A tyrosine stands out from a helix of the ribonuclease P protein component from Cyanobacteriota, beside a phenylalanine and within a rim of arginines and lysines. This surface is the target of a 63-residue helical minibinder. All structures and binding outcomes here are computed predictions, and none comes from an experiment.

Target: MGLPSRHRLKRRWDFQSVYQQGIRRSSLNLIIRALPRTDNSSDSSIDTKIGISISRKVSKKAVVRNRIKRQIRSAFRDLLPKVSSGWLIVVIVKPSAQECNYEHFLRELEQLFIKAEIIHGH

Starting binder: DESEAVSEVFELYEKAAKENPEEALDAVLALMDELVERGELSEEEREELETMFEDLLEEEEEQ

Backbone model:
Amino acid sequence: MGLPSRHRLKRRWDFQSVYQQGIRRSSLNLIIRALPRTDNSSDSSIDTKIGISISRKVSKKAVVRNRIKRQIRSAFRDLLPKVSSGWLIVVIVKPSAQECNYEHFLRELEQLFIKAEIIHGH
Amino acid sequence: DESEAVSEVFELYEKAAKENPEEALDAVLALMDELVERGELSEEEREELETMFEDLLEEEEEQ
Repeated sequence: MGLPSRHRLKRRWDFQSVYQQGIRRSSLNLIIRALPRTDNSSDSSIDTKIGISISRKVSKKAVVRNRIKRQIRSAFRDLLPKVSSGWLIVVIVKPSAQECNYEHFLRELEQLFIKAEIIHGH
Repeated sequence: DESEAVSEVFELYEKAAKENPEEALDAVLALMDELVERGELSEEEREELETMFEDLLEEEEEQ
């Protein structure tokens, strides 16, 4: 249920590449780092992939952290029709996000993606 | 400079995580504290990396 595996960032090397080489954009509750893939993807990995990093500083309760991850994945899924292909994205959740709901994450994620040109503005 | 510091942290994490994942976090936190003190890593970057490493470790445990 939720975000298909082809859109999930899983490899540690990809997290490192995005952190080191990606652009950084910040909002009130989220930070993204995003790296466009430039080339030689001969497999299905041209799909834009998202990874979500959240620490116990946001909440000590795993159920809360998992809810936040689920909400952000749902927001990303709803934005997918607008999202450019070929991006590797890491979303880093700030402690202030504990009070956010789905609509907050949707708005912030869209704003961040527009700033990063992952979603094209008008 | 910043890129070299981040590479050093990730290399340490990868080596340590293969041997003892719980100690890997402690090791990278100690290295990052030293790098911040030397001005080679910002406090903000330290917090971001800590968050990423904590989550990576937790995802391995959620099986």

Each variant is made from, and compared with, the best design so far, called the parent.

## Variant 1: L56W

Problem: Binder L56, in helix 3, rests against target F15. What happens when it becomes tryptophan?

Solution: The variant is predicted to bind better and becomes the parent. W56 keeps F15 and also reaches target R12, which binder Y13 no longer packs against. The broad ring probably suits both an aromatic neighbour and arginine's flat end.

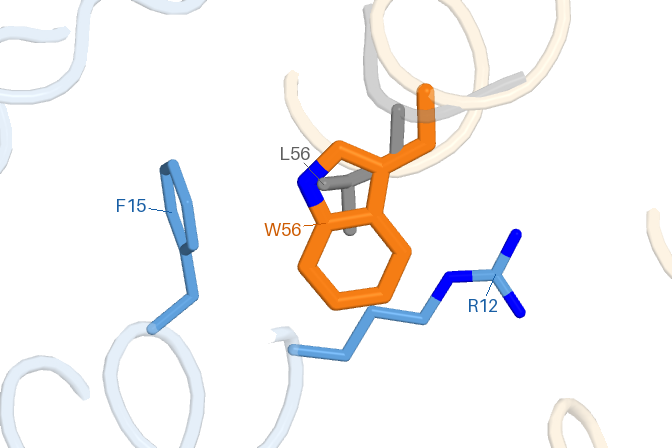
L56W, with the old side chain gray, the new one orange, and target R12 and F15 blue. Each close-up shows one of several predicted models, with close polar atoms joined by dashes; only those that persist from model to model count as bonds in the text.

## Variant 2: E47D

Problem: Binder E47, in helix 3, only grazes target K57. How does a shorter acid fare?

Solution: A much weaker binder is expected, so the parent stays. D47 forms a salt bridge with K57, while binder M52 loses contact with target S53. These small changes do not explain so large a drop.

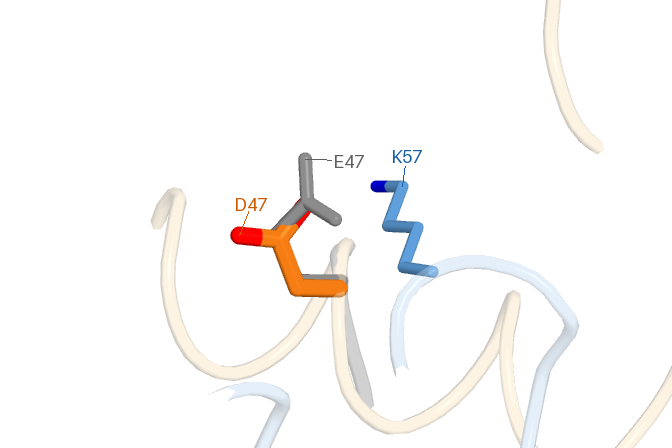
E47D beside target K57.

## Variant 3: L49R

Problem: Binder L49, in helix 3, lies against the target's tyrosine, Y19. What does arginine do here?

Solution: The swap is predicted to be severely damaging and is dropped. No reliable bound arrangement emerges. A likely cause is that it replaces a nonpolar contact with a positive charge facing an already positive target.

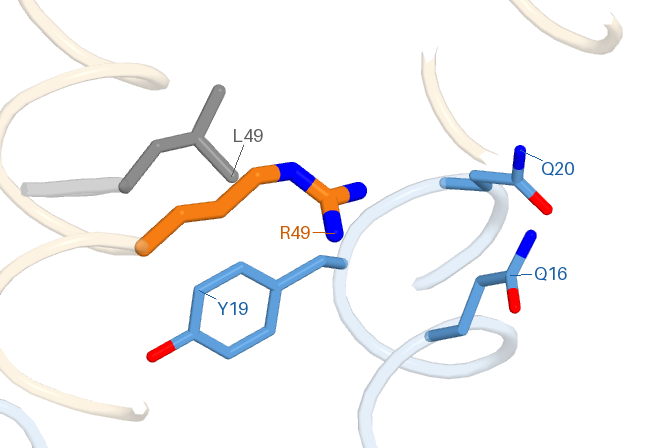
L49R with target Q16, Y19 and Q20.

## Variant 4: D55L

Problem: Binder D55, in helix 3, touches target S53 and forms a salt bridge with K69. What follows from a swap to leucine?

Solution: Predicted binding is far worse, and the parent is kept. L55 meets target F15, G51, I52 and S53, but the binder shifts. The K69 bridge disappears, as does the one from binder E50 to target K57. The aspartate may help hold the helix in register.

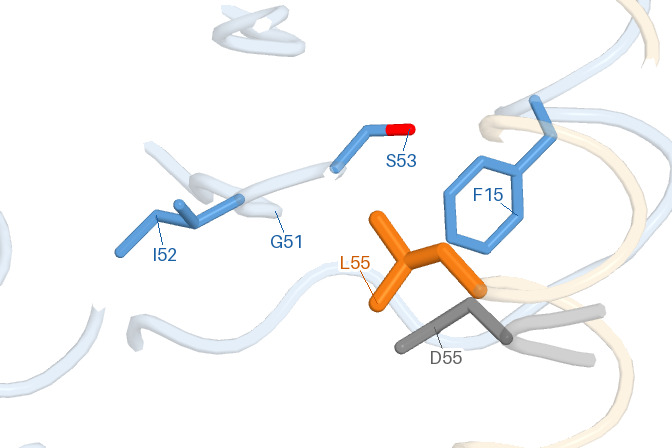
D55L with target F15, G51, I52 and S53, the parent overlaid on the variant's pose.

## Variant 5: W56Y

Problem: Binder W56 lies against target R12 and F15. How does another aromatic residue, tyrosine, compare?

Solution: This variant is expected to be a far weaker binder, so W56 remains. Its placement is too uncertain for contacts to be read. Since tryptophan outperforms both leucine and tyrosine, its size and shape seem to matter more than aromatic character alone.

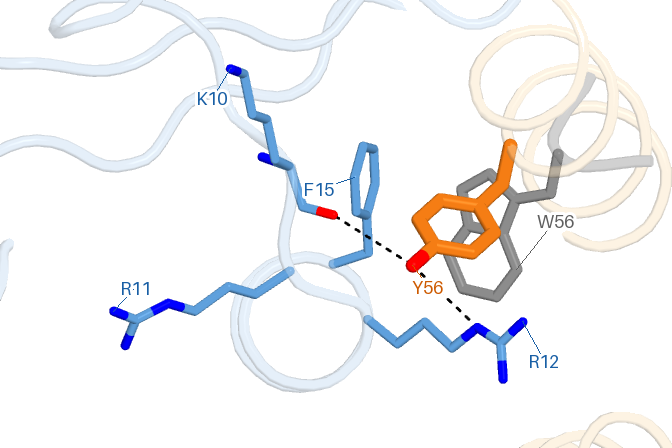
W56Y with target K10, R11, R12 and F15.

## Variant 6: S7R, E14K, E44M, E48D

Problem: In binder helix 1, S7 hydrogen-bonds to target Q20 and E14 grazes R12. In helix 3, E44 pairs with target R24, while E48 bridges R24 and R33, hydrogen-bonds to Y19 and touches I31 and I92. What do these swaps do together?

Solution: The combination is predicted to bind worse and is set aside. R7 only skims the target, K14 hydrogen-bonds to target Q16, and M44 touches R24 without a salt bridge. D48 keeps its bridges but loses the Y19 hydrogen bond. A less negative binder may suit this basic site poorly, though no single swap can be blamed.

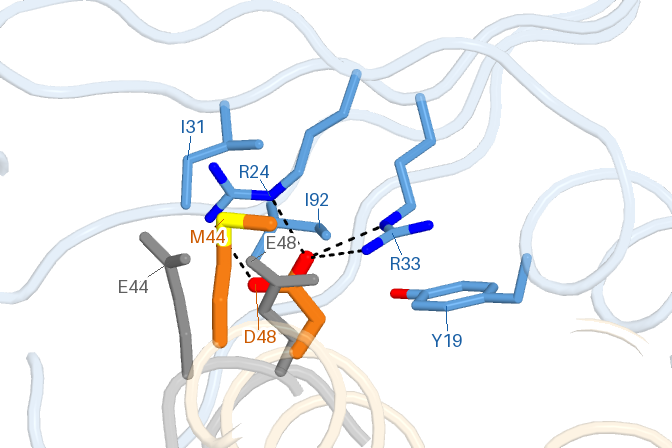
E48D and E44M with target Y19, R24, I31, R33 and I92.

## Variant 7: E14H, E44M, E48L, E60N

Problem: Binder E14 lies near target R12, and E60, in helix 3, forms a salt bridge with it. Binder E44 pairs with target R24, and E48 with R24 and R33. What if all four acids are replaced?

Solution: The set is predicted to be highly damaging and is not kept. No dependable complex is modelled. Removing so many partners of the target's arginines is a plausible cause, but the effects cannot be separated.

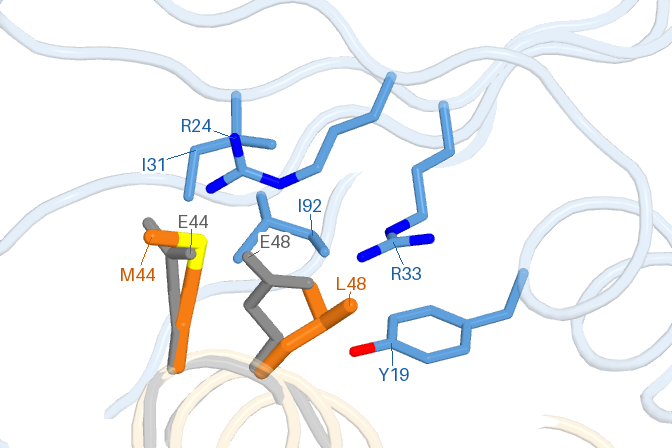
E48L and E44M overlaid on the parent's pose, with target Y19, R24, I31, R33 and I92.

## Variant 8: A17H, E45K, E48Q, E54D

Problem: Binder A17 has no lasting target contact. In helix 3, E45 has a backbone hydrogen bond with target Y19, E48 bridges R24 and R33, and E54 brushes S55 and R56. How does this combination fare?

Solution: It is predicted to bind much worse, leaving the parent in place. The binder sits differently: H17, K45 and Q48 make no steady contact, and D54 scarcely reaches target R56. Lost charge complementarity may again be responsible.

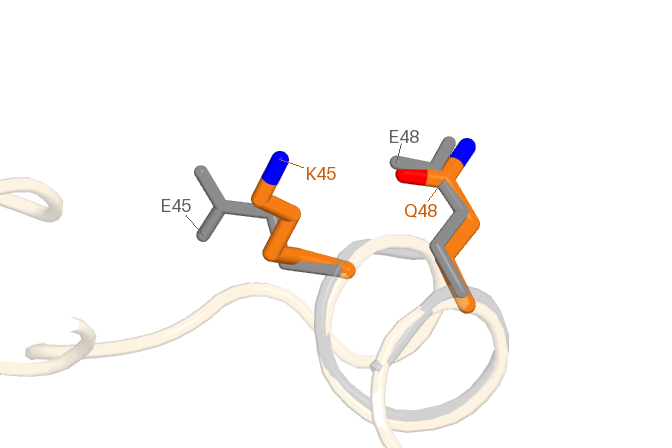
E48Q and E45K, the parent overlaid on the variant's pose, with no target residue near enough to draw.

## Variant 9: E45M

Problem: Binder E45 meets target Y19 through a backbone hydrogen bond. What is the effect of methionine here?

Solution: A stronger binder is expected, and M45 is carried forward. It packs against target Y19 and R33, although nearby contacts rearrange and binder E48 loses its hydrogen bond to Y19. The old glutamate had no salt bridge to give up, so a flexible nonpolar chain probably adds packing at little cost.

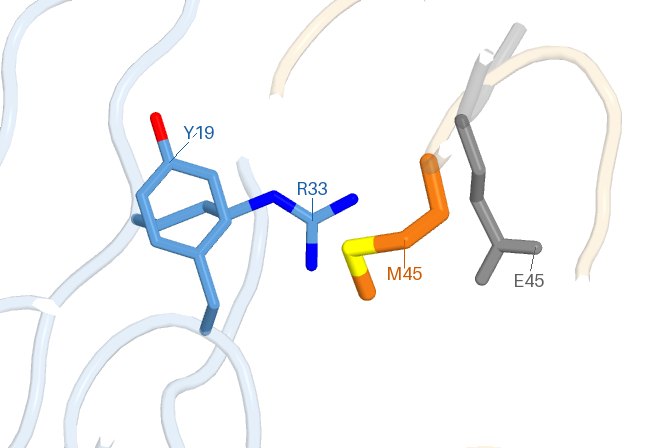
E45M with target Y19 and R33.

## Variant 10: E48D

Problem: Binder E48 now bridges target R24 and R33 and touches I92. What does shortening it do, with no other swap?

Solution: The swap is predicted to be advantageous and joins the parent. D48 retains those contacts and also packs against R33. Binder S7 gains hydrogen bonds to target Q16 and Q20, and binder E50 replaces E47 as the partner of target K57. The shorter acid may seat the helix better. Variant 6 also contained this swap, so its result probably reflects the other swaps or the earlier parent.

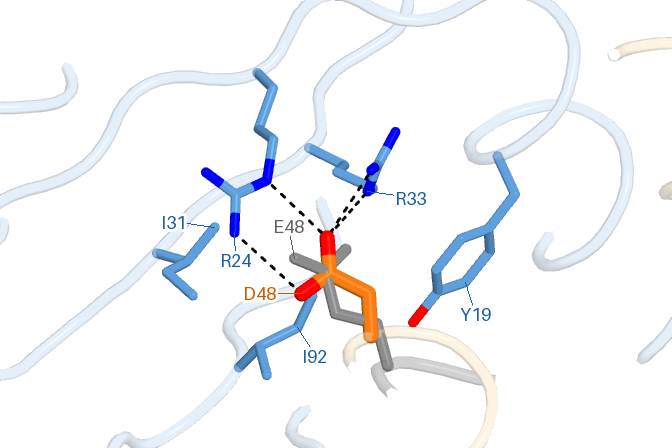
E48D with target Y19, R24, I31, R33 and I92.

## Variant 11: E62P

Problem: Binder E62, at the end of helix 3, lightly contacts target N66. What does proline do there?

Solution: Proline is predicted to be tolerated, with no clear gain, so the parent stays. P62 has no stable target contact. Proline disrupts helices, but so near the terminus there is probably little to disturb.

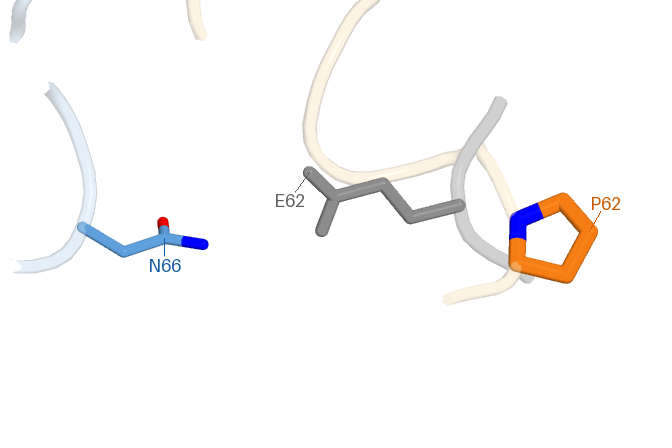
E62P with target N66.

## Variant 12: V6A, Y13F, D48S, E50D

Problem: In binder helix 1, V6 touches target Q20 and Y13 grazes R12. In helix 3, D48 bridges target R24 and R33, and E50 pairs with K57. What comes of changing all four?

Solution: The variant is expected to be a much weaker binder and is discarded. It cannot be placed reliably on the target. Loss of the charge at binder position 48 is a suspect, as in variants 7 and 8, but none of them isolates it.

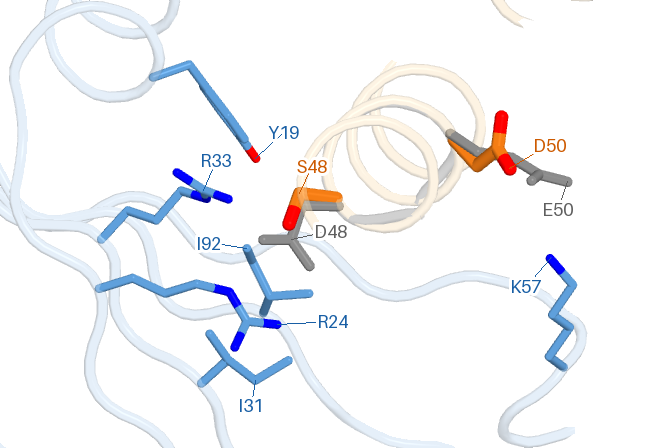
D48S and E50D overlaid on the parent's pose, with target Y19, R24, I31, R33, K57 and I92.

## Variant 13: M52V

Problem: Binder M52, in helix 3, nestles against target F15 and Y19. How does the smaller valine compare?

Solution: Predicted binding is essentially unchanged, and the parent keeps M52. V52 still meets these rings and adds target S53, while binder S7 loses its hydrogen bond to Q20. The position seems to accept different nonpolar shapes.

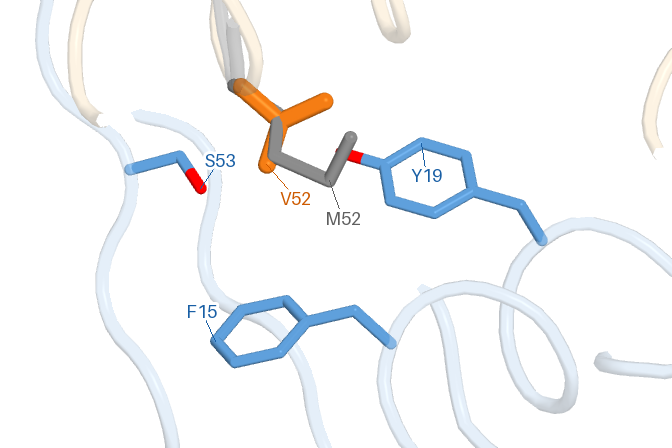
M52V with target F15, Y19 and S53.

## Variant 14: S7A, M52L

Problem: Binder S7 hydrogen-bonds to target Q16 and Q20, and binder M52 contacts F15 and Y19. What happens with alanine and leucine in their places?

Solution: The pair is predicted to bind better, giving a new parent. A7 only brushes the glutamines. L52 keeps the aromatic contacts and adds a backbone hydrogen bond with target S53, while binder V6 and F10 settle against Y19. Both new residues favor helices and may allow snugger packing, but neither can be credited alone.

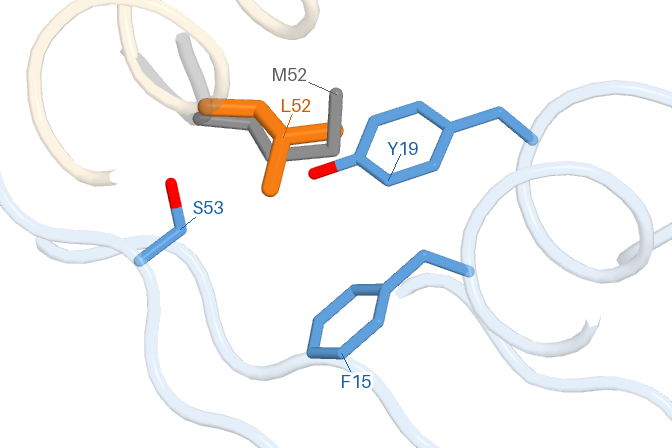
M52L with target F15, Y19 and S53.

## Variant 15: V6I, D26E, T51V, E60D

Problem: Binder V6 touches target Y19 and Q20, while D26, in helix 2, has no steady contact. In helix 3, T51 lies on target S53, I54, S55 and I92, and E60 pairs with R12. What do these swaps add up to?

Solution: Together they are predicted to be advantageous, and all are kept. I6 and D60 preserve their partners, E26 stays off the interface, and V51 keeps all but S55. Binder F10 moves from target Y19 to F15, and binder E59 gains a bridge to R12. Trading threonine's hydroxyl for a methyl may suit the target's isoleucines, though that swap is not tested alone.

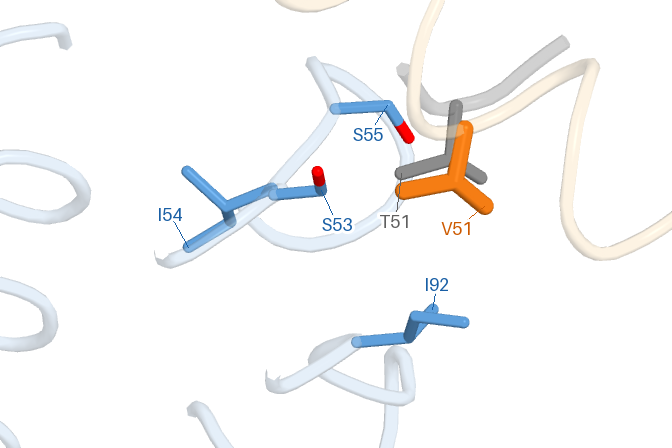
T51V with target S53, I54, S55 and I92.

## Variant 16: S3Q

Problem: Binder S3, early in helix 1, hydrogen-bonds to target Q20 through both backbone and side chain. What does glutamine change?

Solution: The variant is expected to bind about as well as the parent, which is retained. Q3 keeps the backbone bond and exchanges the other for packing against Q20, apparently an even trade.

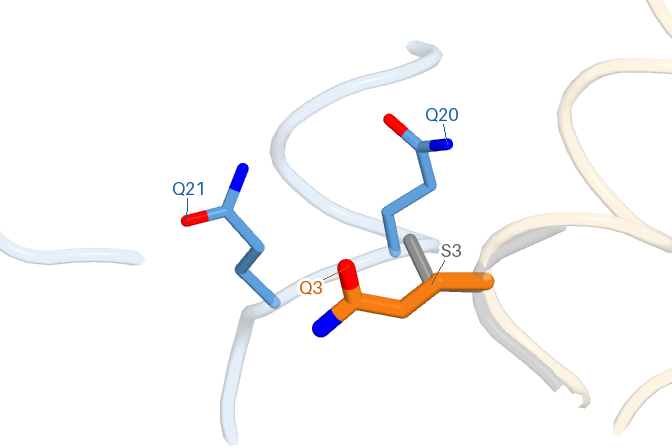
S3Q with target Q20 and Q21.

## What the target wants

The best design is variant 15, which is predicted to bind far better than the starting binder and has a confidently modelled interface. It carries V6I, S7A, D26E, E45M, E48D, T51V, M52L, L56W and E60D.

Final binder: DESEAIAEVFELYEKAAKENPEEALEAVLALMDELVERGELSEEMREDLEVLFEDWLEEDEEQ

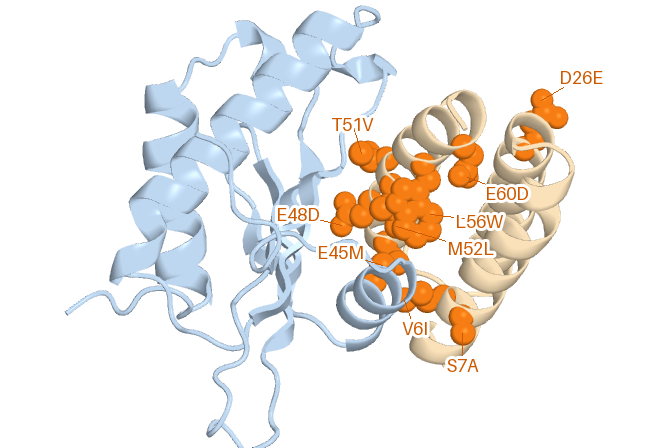
The final complex, with the target pale blue, the binder pale orange, and side chains that differ from the start as orange spheres.

The predictions favor a nonpolar stripe along binder helix 3. M45, L49 and L52 cover target Y19, L52 and W56 cover F15, and V51 meets I54 and I92, with support from binder I6 and F10 in helix 1. Single swaps support tryptophan at 56 and methionine at 45, while position 52 accepts several nonpolar side chains.

Around that stripe, the predictions favor acids facing the target's basic residues. Binder E44 and D48 pair with target R24, D48 also with R33, E50 and E54 with K57, D55 with K69, E58 with R65, and E14, E59 and D60 with R12. Length matters locally, with aspartate preferred at binder position 48 and glutamate at 47.

The changes to avoid in the binder, by these predictions, are arginine at 49, leucine at 55, tyrosine at 56, and combinations that strip acids from the interface, especially those that remove the charge at 48.